# Nanobody variants against a YCII-related domain-containing protein

Target, the YCII-related domain-containing protein: MEYYILKYKPISTYLEERGKYRNEHLKLAEIAAEDGSLVLGGAMEDPADEALLVFRAESKEAVKSFAENDPYVQNGLIEKWEVRKWNVVIGSCFDG

Starting nanobody, numbered sequentially along its chain: EVQLVESGGGLVKPGGSLRLSCAASGFTFTPSRMFWFRQAPGKEREFVSAITLDGTTNYADSVKGRFTISRDNAKNSLYLQMNSLRAEDTAVYYCVTQYTRGWTSELYWGQGTLVTVSS

Folding the sequences together gives this model.
């Protein structure tokens, strides 16, 4: 198990357009949270121009698969996404 | 270099039809998803339609039943058949493609083609 960051940059109209897909998006995220792979997920505020999803997963490919199955990505609400391995060294939720 | 060039826009009366085309080039492999977005004067861009590589389609409710998206993967071309056009369909229409390389994906946008629906 390794840590990964999935970063989304939404399109400028994301907040106005996400409503159709939000329930399916949150269901995907909730399943990943329940199985322990999605540690934290959230969007920036003022503006909501990035989202950060922290994964603890078996592979980088598992995180890429989450992005590829996300209705936000599938329906063009995400201008750019990127997966990077995150070398975690410290944190209150991190136990080495 | 990725390039998307739209064509087929113009002036049409309500109830009329237009067919938009998009020629896509500069990809090392065929894009998995292609989209049409539009932007009406004074409004933000909005989703119109999407098509996957295998031909699965999705439409905004406002155009469902009137617009048909299609693609020709051999030519890397995207099409939008627009029927029963309304004044509310007046917008610049953008060809958009999702291109994934390794661990990143980005949307690429064409320059747009203007559709005006007016009596």
């Amino acid at each position: 198990m390794e840590y990964y960051i999935l970063k989304y940059k939404p399109i400028s109209t994301y907040l106005e357009e996400r409503g159709k897909y939000r329930n399916e998006h949150l269901k995907l995220a909730e399943i990943a949270a329940e199985d322990g792979s999605l540690v934290l997920g959230g969007a920036m505020e003022d503006p909501a121009d990035e989202a950060l999803l922290v994964f603890r997963a078996e592979s980088k490919e598992a995180v890429k698969s989450f992005a590829e199955n996300d209705p936000y990505v599938q329906n063009g609400l995400i201008e750019k996404w990127e997966v990077r391995k995150w070398n975690v060294v410290i944190g209150s939720c991190f136990d080495g | 270099e990725v390039q998307l060039v739209e064509s087929g826009g113009g002036l049409v009366k309500p109830g009329g039809s237009l067919r938009l085309s998009c020629a896509a080039s500069g990809f090392t492999f065929t894009p998995s998803r292609m989209f049409w977005f539009r932007q009406a004067p004074g409004k933000e861009r909005e989703f119109v339609s999407a098509i996957t590589l295998d031909g699965t389609t999705n439409y905004a409710d406002s155009v469902k039943g009137r617009f048909t998206i299609s693609r020709d993967n051999a030519k890397n071309s995207l099409y939008l058949q627009m029927n029963s056009l309304r004044a509310e369909d007046t917008a610049v229409y953008y060809c958009v493609t999702q291109y994934t390389r390794g661990w990143t994906s980005e949307l690429y946008w064409g320059q747009g083609t203007l559709v005006t629906v007016s009596s």

All structures and binding outcomes here are computed predictions, not laboratory measurements.

## Round 1: T100W and S105E

Binder residues T100 and S105, in CDR3, both rest against target W81, and S105 also shares a backbone hydrogen bond with it. Of the starting design and the T100W/S105E variant, the better predicted binder is by far the starting design, which stays the running best. The variant cannot be placed reliably on the target. Crowding near W81 is plausible, but either replacement could be responsible.

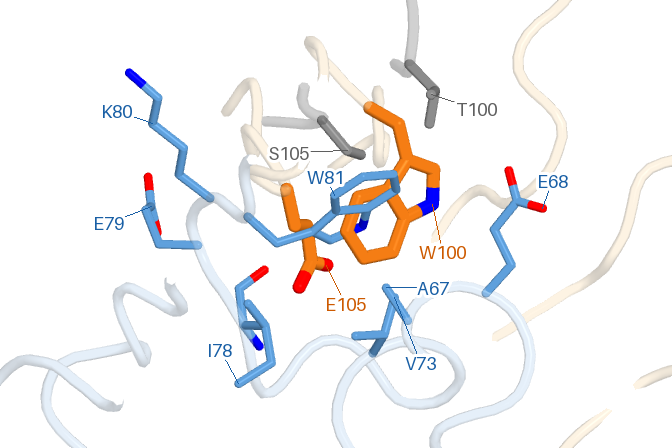
T100W and S105E laid onto the earlier pose near target V73, I78 and W81, with old side chains gray, new ones orange and target residues blue. Dashes in these pictures mark polar contacts in a single prediction; the text counts only contacts that most of the models share.

## Round 2: E106Y

Binder E106 lies against K80 on a target strand. The E106Y change leaves predicted affinity about the same and is not kept. Tyrosine still lies against K80 and hydrogen-bonds to it, suggesting that this position does not need a negative charge.

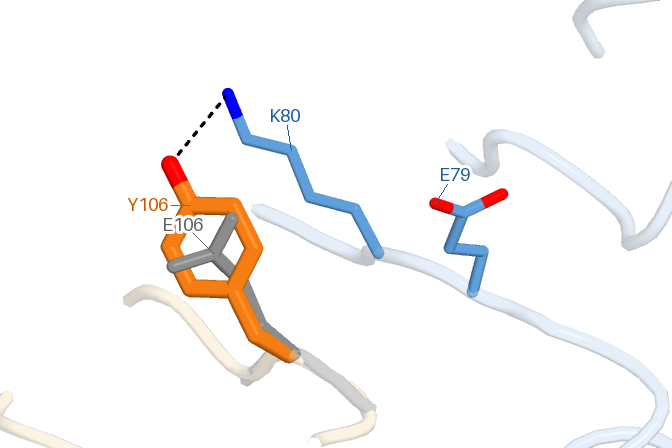
E106Y beside target E79 and K80.

## Round 3: S105Y

S105Y puts an aromatic ring on the binder residue that pairs its backbone with target W81. The variant is predicted to bind more weakly than the running best, so serine stays. Its placement on the target is uncertain. The ring may not fit where the two backbones approach so closely.

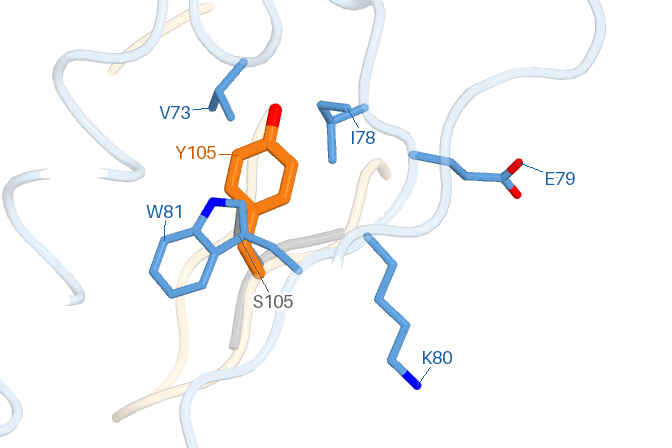
S105Y near target V73, I78 and W81.

## Round 4: R33S

Binder R33, in CDR1, leans on Q74 in a target helix. Between the running best and the R33S variant, the better predicted binder is the variant, which becomes the running best.

Serine only grazes Q74, but other contacts appear: binder F35 meets target Q74, binder F37 meets target I11, and binder N58 hydrogen-bonds to target Y21. Removing the long, charged arginine may let this face of the nanobody settle closer.

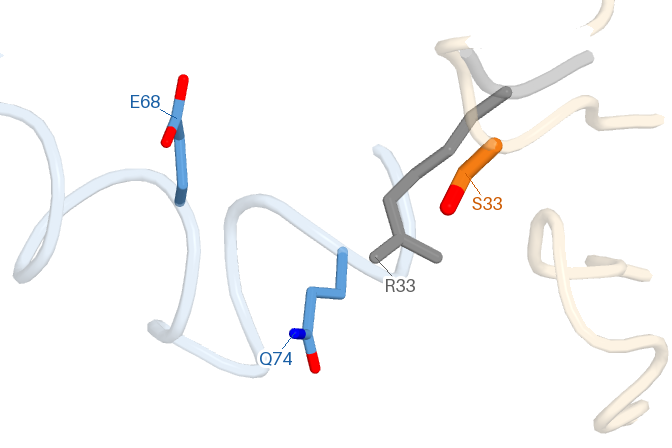
R33S with target E68 and Q74.

## Round 5: T104N and S105R

Binder T104 touches target E82, next to the backbone pairing of binder S105 with target W81. Together, T104N and S105R sharply decrease predicted affinity, and neither is kept. No dependable bound arrangement emerges. Arginine may crowd the pairing, in line with the other large residues tried at 105, though the effect of T104N cannot be separated.

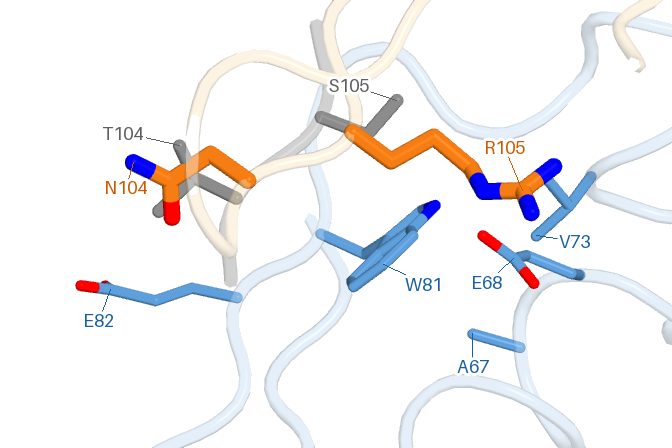
T104N and S105R laid onto the earlier pose near target E68, W81 and E82.

## Round 6: S105I

S105I swaps the binder's small polar serine against target W81 for a branched hydrophobic residue. The variant is expected to bind far more weakly than the running best and is dropped. Its position on the target is unresolved. Isoleucine generally suits strands, so the likelier problem is lack of room, or loss of the serine hydroxyl.

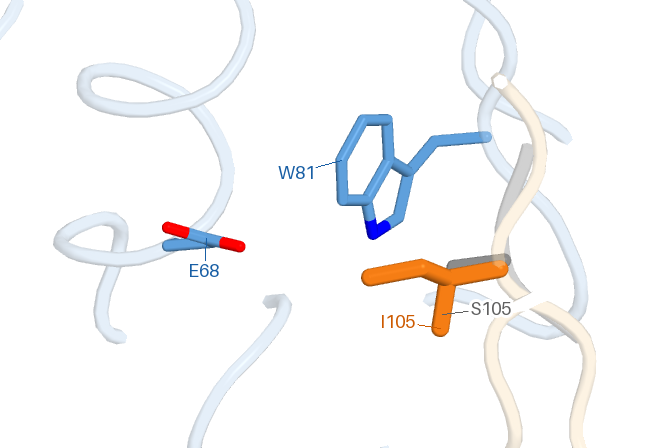
S105I with target E68 and W81.

## Round 7: W103Y and T104V

Binder W103 lies across target K60, E61, K64 and V83 and pairs its backbone with V83, while binder T104 touches target E82. Of the running best and the W103Y/T104V variant, the prediction favors the variant, and both replacements carry forward.

Y103 keeps the backbone pairing and the contacts with both lysines, and adds a hydrogen bond to E61. V104 still touches E82. Tyrosine may suit this charged helix by offering a ring to the lysines' aliphatic stems and a hydroxyl to the glutamate, while valine favors an extended backbone. Either could account for the gain.

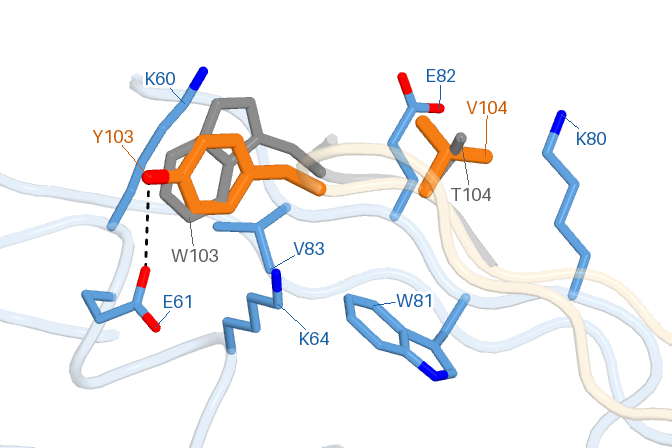
W103Y and T104V with target K60, E61, K64, E82 and V83.

## Round 8: N58Y

In the running best, N58 of CDR2 hydrogen-bonds to target K20, Y21 and N75. The N58Y change decreases modelled affinity, so asparagine stays. Tyrosine makes no lasting contact with the target. A compact amide can both donate and accept hydrogen bonds here, in a geometry that the longer ring probably cannot match.

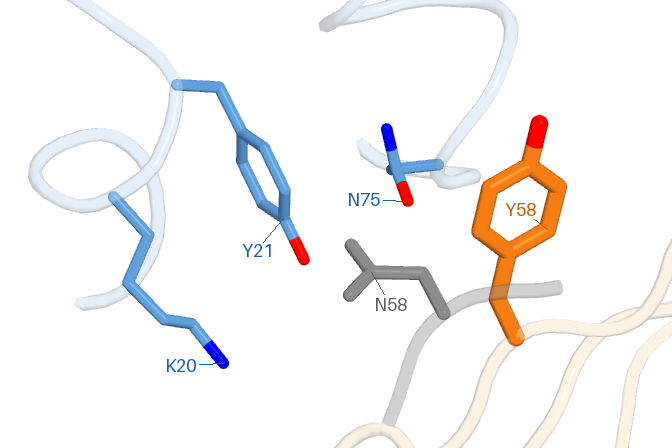
N58Y with target K20, Y21 and N75.

## Round 9: Y103E and V104L

Binder Y103 rests on target K60 and K64 and hydrogen-bonds to E61, while binder V104 touches target E82. The Y103E/V104L variant is expected to show weaker binding than the running best and is set aside.

E103 forms a salt bridge with K60 and stays paired with target V83, but loses E61 and K64. L104 reaches target K80 as well as E82. The salt bridge may not repay the loss of the ring, although leucine could also contribute to the decline.

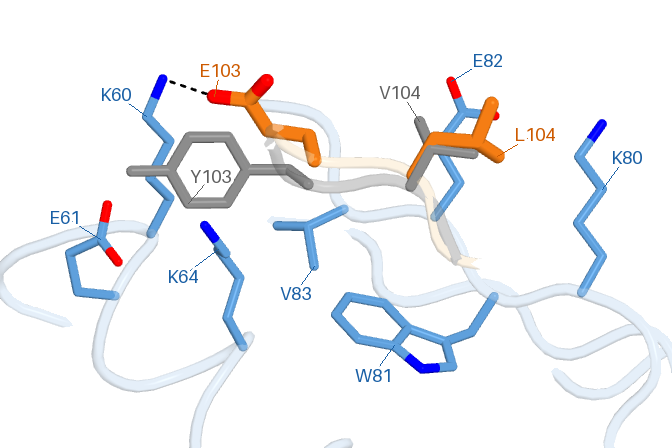
Y103E and V104L with target K60, E61, K64, K80 and E82.

## Round 10: L53S

Binder L53, in CDR2, has no persistent contact with the target. Of the running best and the L53S variant, neither is predicted to be the better binder, and leucine stays. Serine does not engage the target either, which probably explains the indifference.

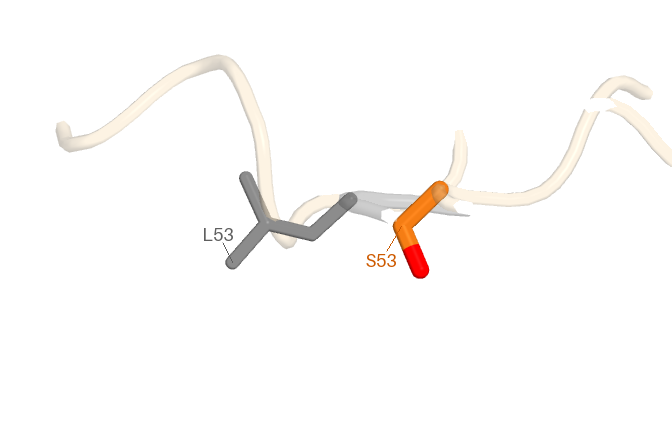
L53S, with no target residue close enough to be drawn.

## Round 11: Y103W and L107S

Binder Y103 sits against target K60, E61 and K64. Binder L107 covers target I78 and E79 and pairs its backbone with E79. Together, Y103W and L107S greatly decrease predicted affinity, and the running best stands.

W103 makes much the same contacts as in the starting design. S107 keeps the pairing and adds a hydrogen bond to the E79 backbone, but loses I78, whose backbone now bonds to binder Q98. Since tryptophan is accommodated in earlier designs, losing leucine's hydrophobic contact is the likelier main cost, though this round does not isolate it.

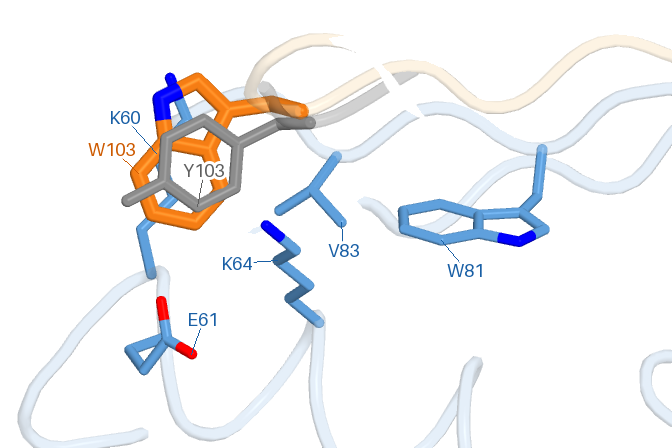
Y103W with target K60, E61, K64 and V83.

## Round 12: T100A and V104T

Binder T100 and V104 lie against target W81 and E82, respectively. The T100A/V104T variant is expected to bind more weakly than the running best and is not kept. A100 only brushes W81, and T104 makes faint contact with target K80, W81 and E82, although binder Q98 gains contact with target V73. Looser packing along the strand may explain the decline, with each replacement's share unknown.

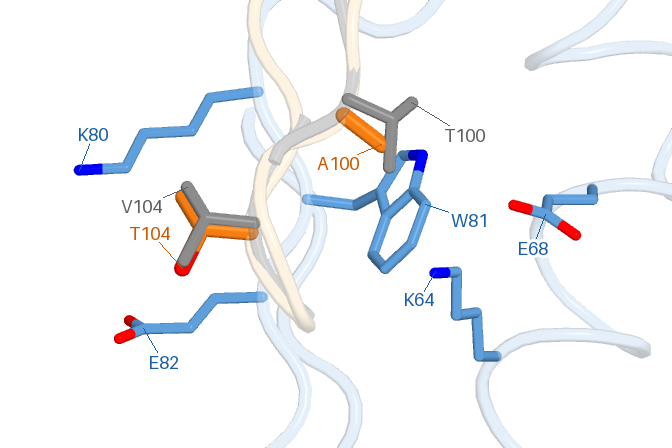
T100A and V104T with target K80, W81 and E82.

## Round 13: Y59I

Binder Y59, in CDR2, hydrogen-bonds through its backbone to target K20. Between the running best and the Y59I variant, the prediction favors neither, so tyrosine remains. Isoleucine keeps the same bond, which presumably depends little on the side chain.

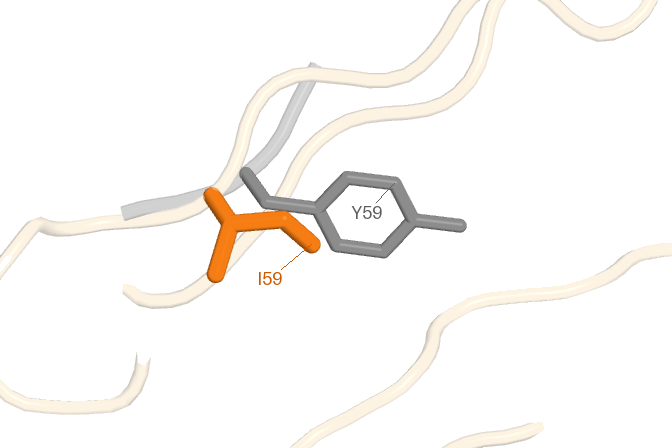
Y59I, with no target residue near enough to be drawn.

## Round 14: N58F

N58F places a nonpolar ring where the binder's asparagine hydrogen-bonds to target K20, Y21 and N75. The change lowers computed affinity and is dropped. Phenylalanine only skims N75, while binder F37 gains contact with target G76. As with tyrosine, loss of the polar network is the likely cost.

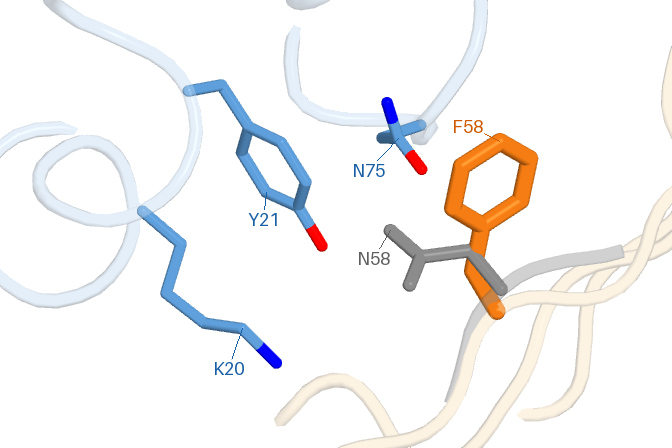
N58F with target K20, Y21 and N75.

## Round 15: S33N

Binder S33 makes only glancing contact with target Q74. The S33N variant is predicted to show stronger binding than the running best, and it takes over that role. Asparagine lightly touches target V73 and Q74. A modest, neutral side chain seems to suit the position, but these faint contacts do not explain the gain.

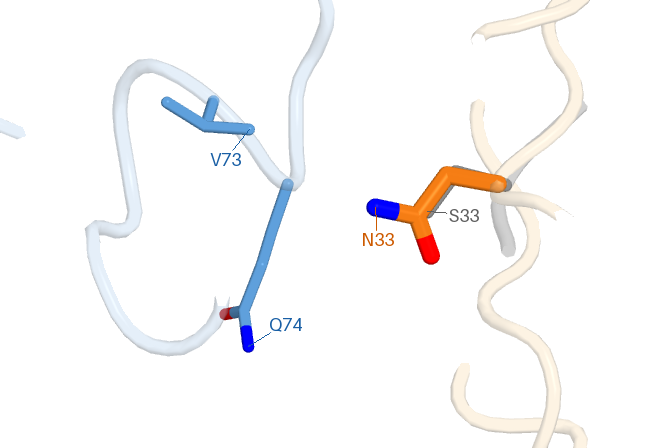
S33N with target V73 and Q74.

## Round 16: T100S

Binder T100 rests against target W81, and T100S removes its methyl group. Of the running best and this variant, neither is the better predicted binder, so threonine stays. Serine loses steady contact with the target, while binder L107 gains contact with target G76. The contact from position 100 may be dispensable, or the new one may offset its loss.

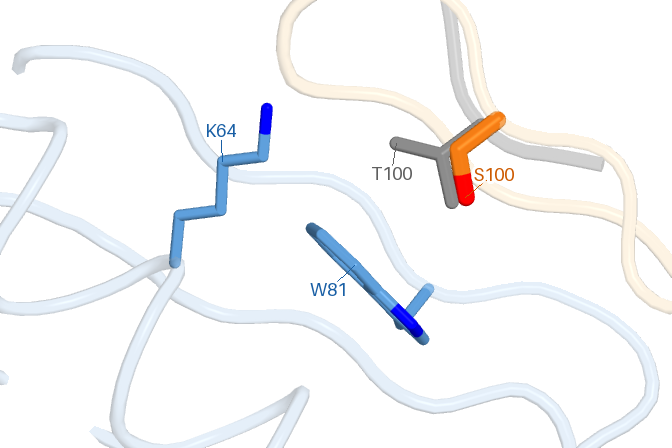
T100S with target K64 and W81.

## Round 17: N58S and Y103T

Binder N58 hydrogen-bonds to target K20, Y21 and N75, and binder Y103 spans target K60, E61 and K64. Together, N58S and Y103T decrease predicted affinity, and neither carries forward.

S58 retains only the bond to N75. T103 touches target K60 and V83, keeps the backbone pairing and adds a bond to the V83 backbone, but loses E61 and K64. Both side chains seem too short to reach all the former partners, and either could cause the decline.

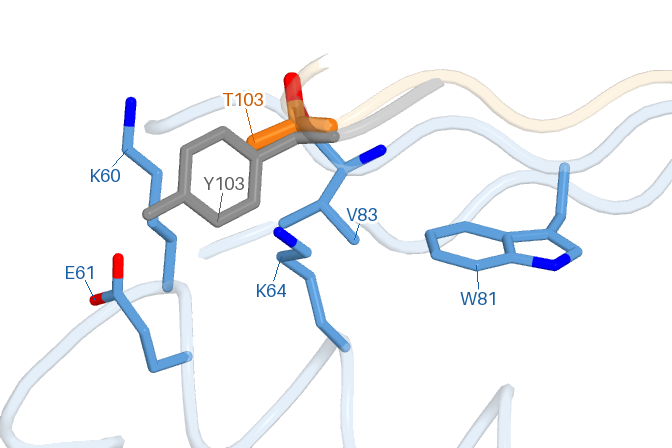
Y103T with target K60, E61, K64 and V83.

## The overall best design

The best design is the round 15 variant, which differs from the start by R33N, W103Y and T104V. It is predicted to bind far better than the starting design, and its interface is modelled with confidence.

Final sequence: EVQLVESGGGLVKPGGSLRLSCAASGFTFTPSNMFWFRQAPGKEREFVSAITLDGTTNYADSVKGRFTISRDNAKNSLYLQMNSLRAEDTAVYYCVTQYTRGYVSELYWGQGTLVTVSS

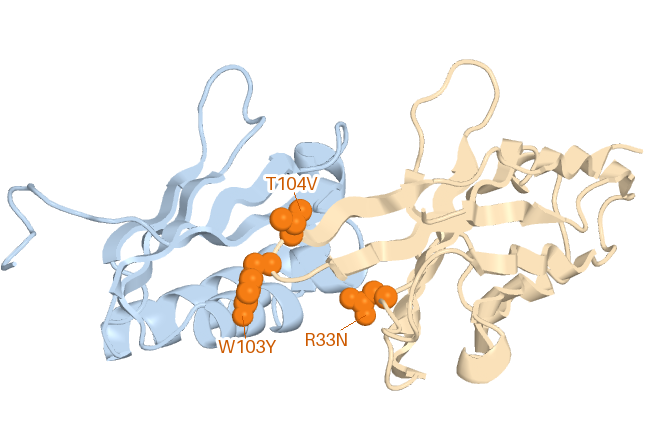
The whole final complex, with the target pale blue, the binder pale orange and the side chains that differ from the start as orange spheres.

## What this target wants from a binder

The predictions favor a CDR3 that runs alongside the target's strand, with binder positions 103, 105 and 107 pairing their backbones with target V83, W81 and E79. Serine is preferred at 105, where every variant with a larger residue has weaker predicted binding. Position 103 appears to suit an aromatic ring against target K60, E61 and K64, and tyrosine there with valine at 104 is the best combination tried. Position 107 appears to need a hydrophobic residue such as leucine against target I78. The preferences at 103, 104 and 107 all rest on paired replacements.

Outside CDR3, the predictions favor asparagine at binder position 58, bonding to target K20, Y21 and N75, and a compact neutral residue at 33, where asparagine leads serine and serine leads arginine. In the final model, binder F35 lies against target Q74, N75 and G76, binder F37 meets target I11, and binder D61 forms a salt bridge with target K20, though no round varies these positions.

The single replacements tried at binder positions 53, 59, 100 and 106 make little predicted difference. The predictions argue against bulk at 105, aromatic rings at 58 and arginine at 33, and, less certainly, against giving up the ring at 103 or the leucine at 107.